Reading a nanobody interface with a bacterial monooxygenase

The target is an antibiotic biosynthesis monooxygenase from an Acidimicrobiia bacterium: MKQIEVSEFLVTQGEMQAFTSAMQTWERLAMRDENGPEQHAVLVNDENACLVTAVTQFASAERAAAFRETGLGDELLARVSAHCDKAPVVRHYSLYYEAGPEGPDVVFGQDVHESG

The starting binder is a nanobody: QVQLQESGGGLVQAGGSLRLSCAASAATLSGYYAGWYRQAPGKERAAAAAALPGGATAAADSVKGRFTISRDNAKNTVYLQMNSLKPEDTAVYYCAASDYRRGEGAYWGQGTQVTVSS

Structure prediction before any mutation:
Amino acid sequence: MKQIEVSEFLVTQGEMQAFTSAMQTWERLAMRDENGPEQHAVLVNDENACLVTAVTQFASAERAAAFRETGLGDELLARVSAHCDKAPVVRHYSLYYEAGPEGPDVVFGQDVHESG
Amino acid sequence: QVQLQESGGGLVQAGGSLRLSCAASAATLSGYYAGWYRQAPGKERAAAAAALPGGATAAADSVKGRFTISRDNAKNTVYLQMNSLKPEDTAVYYCAASDYRRGEGAYWGQGTQVTVSS
């Protein structure tokens, strides 16, 4: 089952560019790690541009745990936190299902439109 | 519930040094995010330095090379070593701690005043 981490930040006014640079540097390093995230999205809240949410997807809980042992995730949190007004908040989720125009994908990588 | 108490603030000449302490009670800080934040008159609170449980640290660009965050888990205390102080470092300094991986907000101290005279 895929693992999702949702991280929330309040970026200090005027420091979004530095926050973004720190985040993008981490993304390059993390995506190359053998247990690194397979997707990473950074969202800006439509009502407050300083409220930033990062959604990070791992192939499994085991890979997320192995990546955590590398220390790269903590390195990111330290670097981006230097540009924030408060401590980060991280929540962990298991991906239950997701759907697209062709219907829900099969959990664990199996196609849904024919056996195979 | 974590309770935090800052100490070590005061008046210091430009170029001087101070060490701030943040003692925690009611819970152990090992495993917690710890951060020092500051609020200058008329400005928003902003991070000065952050420390993660595994030893990763960072400082804001304006204080990088001058301020160092550290922790002593045996004393349940987080420190901010402040060197080469400048008048623009004048602010109330707050300690924050968070069990951030459990989706929890931070606990905050009451703050300690640092004043740097020119």
């Amino acid at each position: 089952m895929k693992q999702i981490e949702v991280s929330e930040f309040l970026v200090t006014q005027g420091e979004m560019q530095a926050f973004t640079s720190a985040m993008q540097t981490w993304e390059r390093l993390a995506m190359r790690d053998e247990n690194g995230p397979e997707q990473h999205a950074v969202l800006v809240n439509d009502e407050n541009a300083c409220l930033v949410t990062a959604v990070t997807q791992f192939a499994s809980a085991e890979r997320a745990a192995a990546f955590r042992e590398t220390g790269l995730g903590d390195e990111l949190l330290a670097r981006v936190s230097a540009h924030c007004d408060k401590a980060p908040v991280v929540r962990h989720y298991s991906l239950y299902y997701e759907a697209g125009p062709e219907g829900p994908d099969v959990v664990f990588g199996q196609d849904v439109h024919e056996s195979g | 519930q974590v309770q935090l108490q800052e100490s070590g603030g005061g008046l210091v000449q430009a170029g001087g040094s101070l060490r701030l302490s943040c003692a925690a009670s009611a819970a152990t800080l090992s495993g917690y995010y710890a951060g020092w934040y500051r609020q200058a008159p008329g400005k928003e609170r902003a991070a000065a330095a952050a420390a993660l449980p595994g030893g990763a640290t960072a400082a804001a660009d304006s204080v990088k090379g001058r301020f160092t965050i550290s922790r002593d888990n045996a004393k349940n205390t987080v420190y901010l070593q402040m060197n080469s102080l400048k008048p623009e470092d004048t602010a109330v300094y707050y300690c924050a701690a968070s069990d951030y991986r459990r989706g929890e907000g931070a606990y905050w101290g009451q703050g300690t005043q640092v004043t740097v005279s020119s």

The site runs from a target helix (Asp74 to His83) through a loop (Cys84 to Pro88) into a strand (Val89 to His92). The binder meets it with its three CDR loops and part of its framework. Numbering is sequential along each chain, not by an antibody scheme. All structures and outcomes here are computed predictions, untested by experiment.

Mutations are always in the binder. Each trial builds on, and is compared with, the best design so far, called the reference.

Trial 1. Binder Ala58 in CDR2 packs against target Ala78, and Arg102 in CDR3 grazes target Val90. Is A58G/R102G a gain or a loss for binding?

Prediction: Seemingly a large loss, with no reliable binding pose. Glycines remove side chains and loosen the backbone, which may unsettle both loops. The starting design remains the reference.

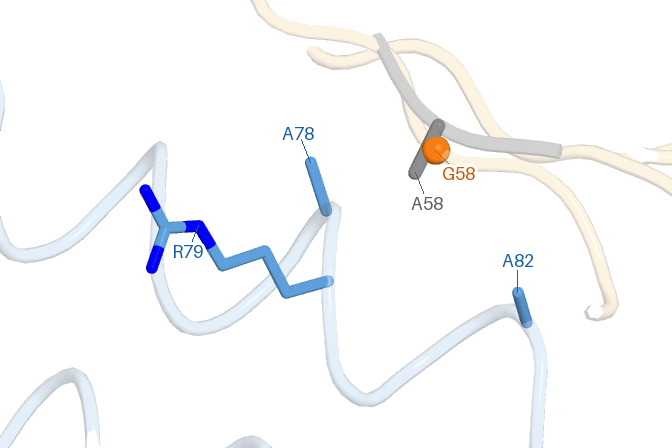
A58G near target Ala78, Arg79 and Ala82, with the old side chain gray, the new residue orange and the target blue. These views use one predicted model apiece and draw its polar contacts as dashes; only those that persist from model to model count as bonds in the text.

Trial 2. Binder Tyr33 in CDR1 rests on target Ser81, Ala87 and Pro88. Tyr100 in CDR3 packs against target Leu77 and Val90, hydrogen-bonds to Asp74 and pairs backbones with Val90. With Y33W/Y100R, does the binder hold on any differently?

Prediction: Yes, it loses hold badly and has no convincing placement. Tryptophan may crowd its niche, and arginine brings charge to a nonpolar patch.

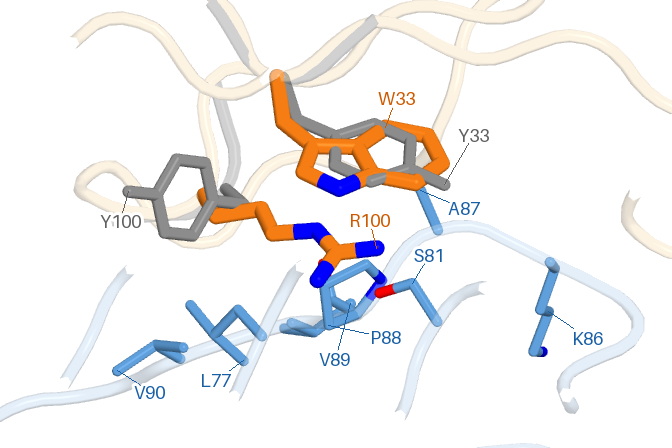
Y33W/Y100R overlaid on the reference pose, near target Leu77, Ser81, Pro88 and Val90.

Trial 3. Binder Tyr100 covers target Leu77 and Val90, while Arg102 only brushes Val90. Does Y100T/R102S lose or gain affinity?

Prediction: It loses a great deal, and the complex is uncertain. Threonine is probably too short to replace the ring, though R102S could contribute.

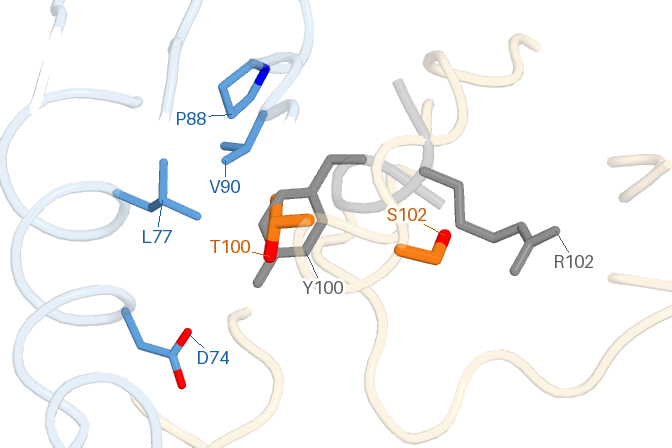
Y100T/R102S near target Asp74, Leu77 and Val90.

Trial 4. Binder Ala59 in CDR2 skims target Ala82, and Ser98 in CDR3 skims target Ala87 and Pro88. How does A59F/S98D affect the favourability of binding?

Prediction: It goes down sharply, leaving no dependable pose. Such light contacts explain little, but phenylalanine may lack room, and aspartate would be costly to bury beside nonpolar residues.

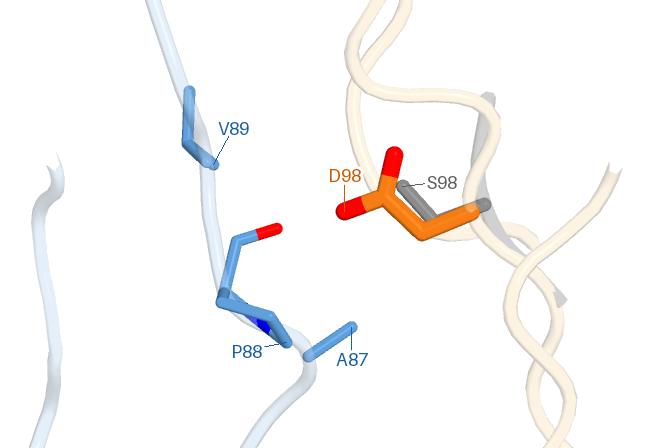
S98D overlaid on the reference pose, near target Ala87, Pro88 and Val89.

Trial 5. Binder Tyr100 lies against target Leu77 and Val90, and Glu104 in CDR3 just reaches target Val89. Is Y100W/E104G a gain or a loss?

Prediction: Seemingly a heavy loss, without a clear docking position. Tryptophan keeps an aromatic surface but may be too wide, or the glycine may make CDR3 too flexible.

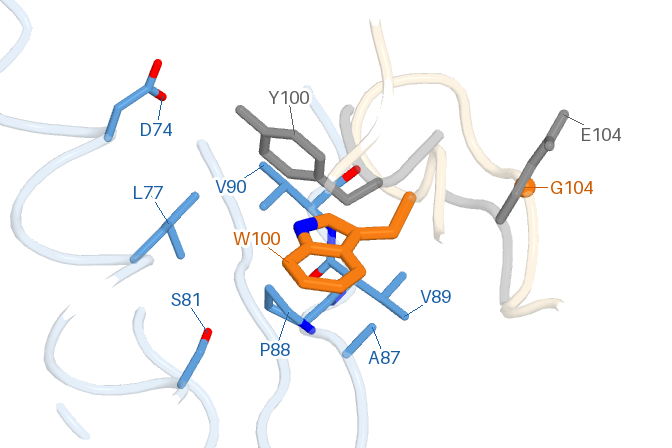
Y100W/E104G overlaid on the reference pose, near target Leu77, Val89 and Val90.

Trial 6. Binder Ser98 lightly touches target Ala87 and Pro88. Arg101 in CDR3 forms a salt bridge with target Asp74 and a backbone hydrogen bond to His92, but presses against the like-charged Arg68. Does S98T/R101Y change the binder's hold?

Prediction: Yes, it holds far less well, and its placement is unreliable. Branched threonine or a rigid tyrosine ring might disturb the way CDR3 meets the target strand.

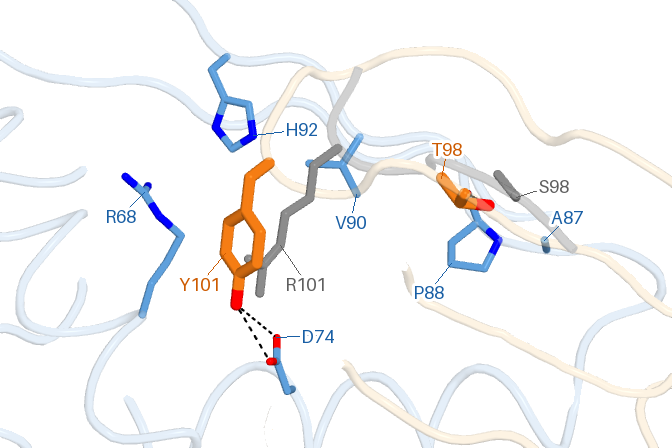
S98T/R101Y near target Arg68, Asp74, Pro88 and His92.

Trial 7. Binder Tyr33 sits on target Ser81, Ala87 and Pro88, and Arg101 contacts target Arg68, Asp74 and His92. Does Y33W/R101G lose or gain affinity?

Prediction: It loses much of its affinity, with no credible pose. Glycine removes the repulsion from Arg68 but offers no side chain in return, and the larger ring at 33 is again suspect.

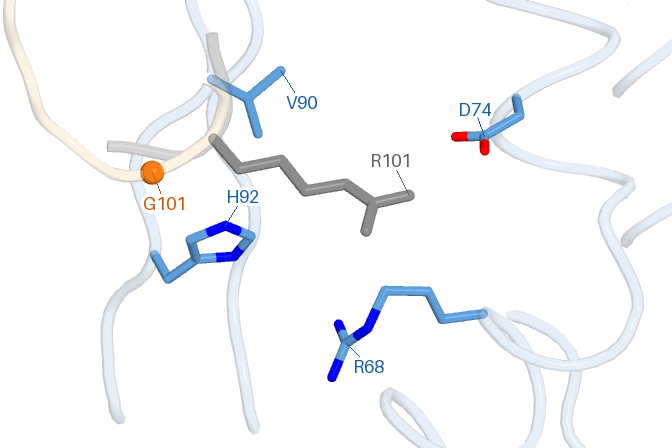
R101G overlaid on the reference pose, near target Arg68, Asp74 and His92.

Trial 8. Binder Tyr100 packs against target Leu77 and Val90, beside Arg102 with its faint Val90 contact. How does Y100R/R102T affect the favourability of binding?

Prediction: It drops steeply, and no firm complex emerges. Arginine could in principle pair with target Asp74, but probably replaces the ring's packing poorly. Position 102 also changes, so the blame cannot be divided.

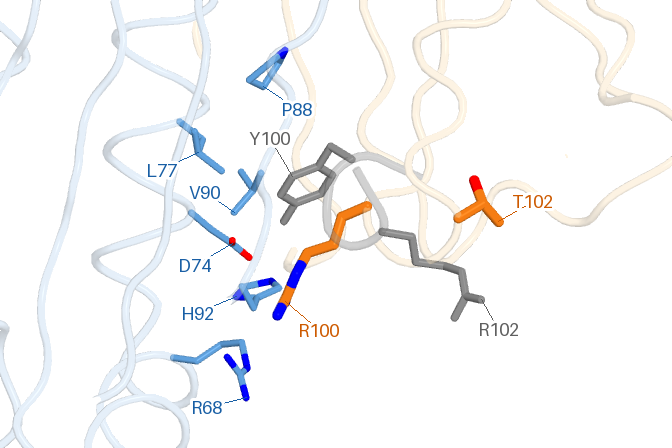
Y100R/R102T overlaid on the reference pose, near target Asp74, Leu77 and Val90.

Trial 9. Binder Tyr33 covers target Ser81, Ala87 and Pro88, and Arg102 grazes target Val90. Is Y33L/R102Y a gain or a loss?

Prediction: Seemingly a major loss, with the pose in doubt. Leucine is hydrophobic but lacks the flat face that often suits packing against proline. The slight contact at 102 gives little clue to its share.

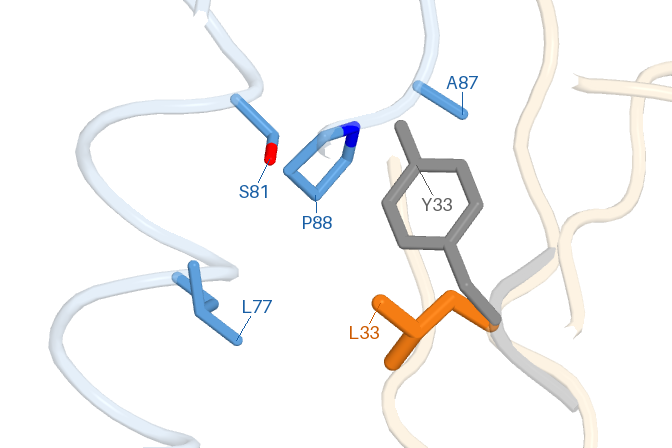
Y33L overlaid on the reference pose, near target Ser81, Ala87 and Pro88.

Trial 10. Binder Tyr33 packs against target Ser81, Ala87 and Pro88, and Ser98 brushes the last two. With Y33M/S98Y, does the binder hold on any differently?

Prediction: Yes, its hold is much weaker and its position unresolved. Flexible methionine may be a poor substitute for the ring, and a tyrosine at 98 may not fit.

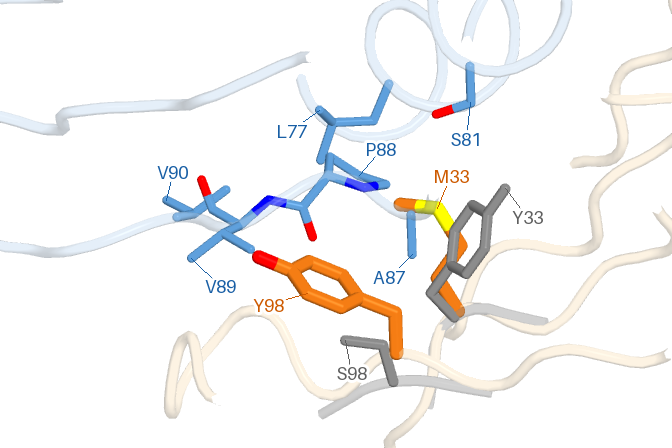
Y33M/S98Y overlaid on the reference pose, near target Ser81, Ala87 and Pro88.

Trial 11. Binder Thr57 in CDR2 scarcely meets target Ala78, and Ser98 skims target Ala87 and Pro88. Does T57N/S98Y lose or gain affinity?

Prediction: It loses heavily, with no trustworthy pose. The old contacts do not explain this. Tyr33 is intact this time, so crowding at 98 is plausible, though T57N may matter too.

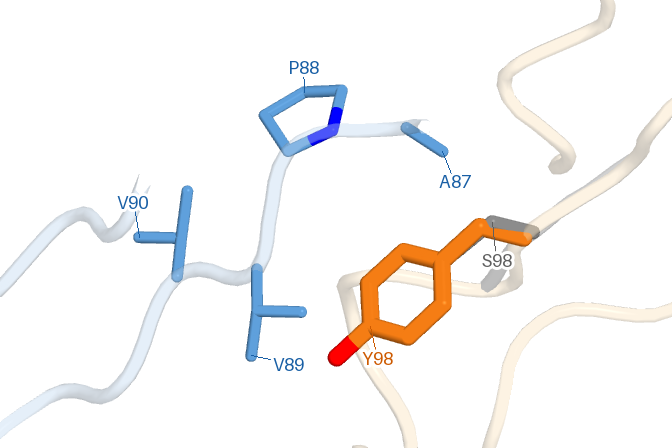
S98Y overlaid on the reference pose, near target Ala87, Pro88 and Val89.

Trial 12. Binder Leu52 in CDR2 packs against Asp74, Leu77 and Ala78 of the target helix, and Arg101 bridges to Asp74 beside target Arg68. How does L52Y/R101K affect the favourability of binding?

Prediction: It falls a long way, and the docking is uncertain. A ring may be too bulky against the helix, while lysine keeps the unwelcome positive charge near Arg68.

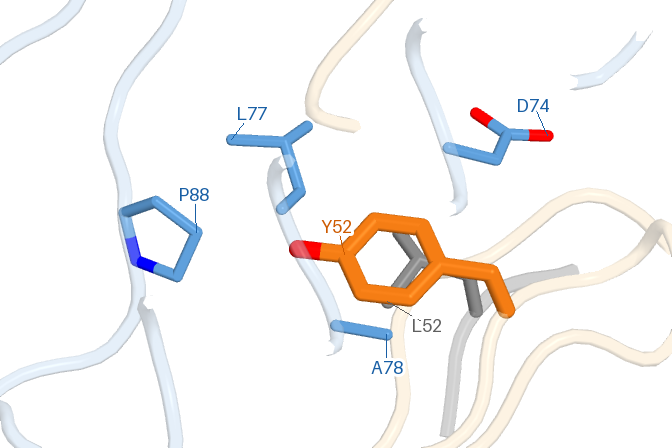
L52Y near target Asp74, Leu77 and Ala78.

Trial 13. Binder Tyr33 rests on target Ser81, Ala87 and Pro88, and Arg101 reaches target Arg68, Asp74 and His92. Is Y33W/R101Y a gain or a loss?

Prediction: Seemingly a severe loss, without a settled pose. Both mutations appear in earlier losses, which suggests that these large rings fit poorly, although neither is tested alone.

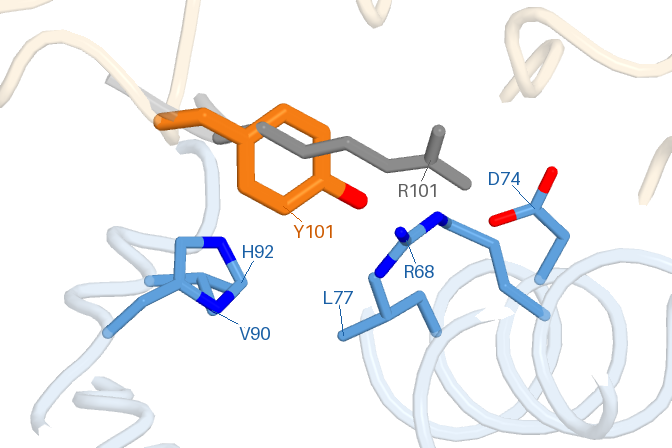
R101Y overlaid on the reference pose, near target Arg68, Asp74 and His92.

Trial 14. Binder Leu52 lies against target Asp74, Leu77 and Ala78, and Ala58 also touches Ala78. With L52M/A58S, does the binder hold on any differently?

Prediction: Yes, it holds on better, and this variant becomes the reference. Met52 keeps leucine's partners. Ser58 still packs against Ala78 and adds a hydrogen bond to its backbone, while binder Ala56 loses contact with target Asp74. The new bond may help, as may methionine's ability to mould to the helix, but their effects cannot be separated.

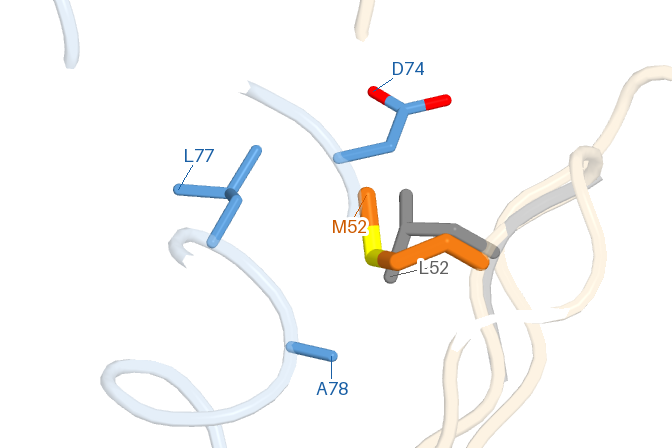
L52M near target Asp74, Leu77 and Ala78.

Trial 15. Binder Met52 packs against target Asp74, Leu77 and Ala78, and Ala56 in CDR2 touches target Glu75. Does M52H/A56N lose or gain affinity?

Prediction: It loses a great deal and has no reliable pose, so L52M/A58S stays the reference. Histidine, like tyrosine earlier, puts a rigid ring where an aliphatic chain seems to fit. Asparagine may also crowd the helix.

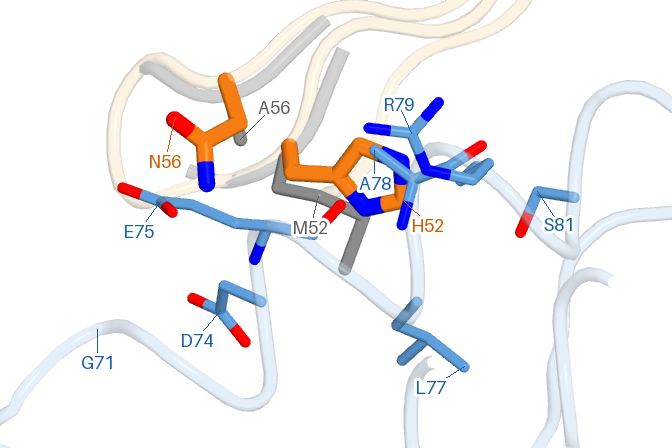
M52H/A56N overlaid on the reference pose, near target Asp74, Glu75, Leu77 and Ala78.

Trial 16. Binder Tyr33 covers target Ser81, Ala87 and Pro88. Arg101 pairs with target Asp74, abuts Arg68 and bonds through its backbone to His92. How does Y33F/R101N affect the favourability of binding?

Prediction: It goes up, and both mutations are carried forward. Phe33 keeps the same packing without the hydroxyl. Asn101 retains the backbone bond to His92 and adds packing and a further hydrogen bond there, giving up both the salt bridge and the repulsion from Arg68.

Elsewhere, binder Glu44 now packs against target Thr12 and Gln13, and Ala56 regains Asp74. Binder Tyr100 loses its hydrogen bond to Asp74, and Tyr37 loses one to the backbone of target Lys86. Neutral, compact asparagine may suit this spot better than a long cation, though Phe33 could share the credit.

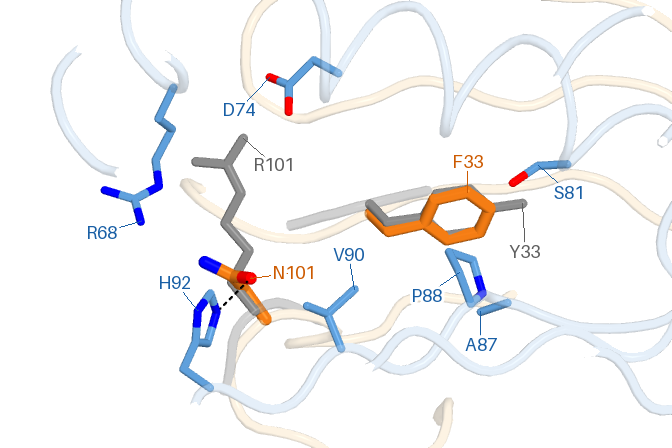
Y33F/R101N near target Arg68, Asp74, Ser81, Pro88 and His92.

The best design overall is Y33F/L52M/A58S/R101N, predicted to bind far better than the start and with a confidently modelled interface: QVQLQESGGGLVQAGGSLRLSCAASAATLSGYFAGWYRQAPGKERAAAAAAMPGGATSAADSVKGRFTISRDNAKNTVYLQMNSLKPEDTAVYYCAASDYNRGEGAYWGQGTQVTVSS

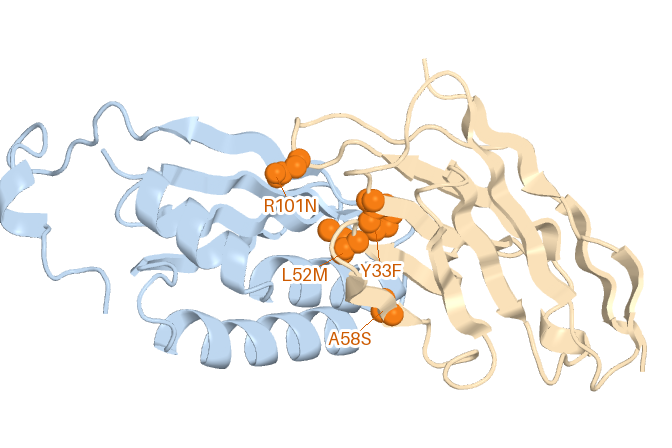
The final complex, with the target pale blue, the binder pale orange and the mutated side chains as orange spheres.

Against the target helix, the predictions favor a flexible aliphatic chain at binder position 52, a small residue at 56 and a small hydrogen-bond donor at 58. Over target Ser81, Ala87 and Pro88, they favor a single six-membered ring at 33. Along the strand, they favor Tyr100 against Leu77 and Val90, backbone pairing from Tyr100 and Gly103 to Val90, and a compact, neutral polar residue at 101 facing His92. Binder framework residues Tyr37, Ala47 and Trp108 hold the target loop and Glu44 reaches Gln13, though none is mutated here.

The predictions argue against rings at 52, tryptophan or aliphatic chains at 33, replacing Tyr100, and new glycines in the loops. Even the lightly contacting Ser98 and Arg102 appear best left alone. Every mutation is tested with a partner, so these preferences are inferences from pairs.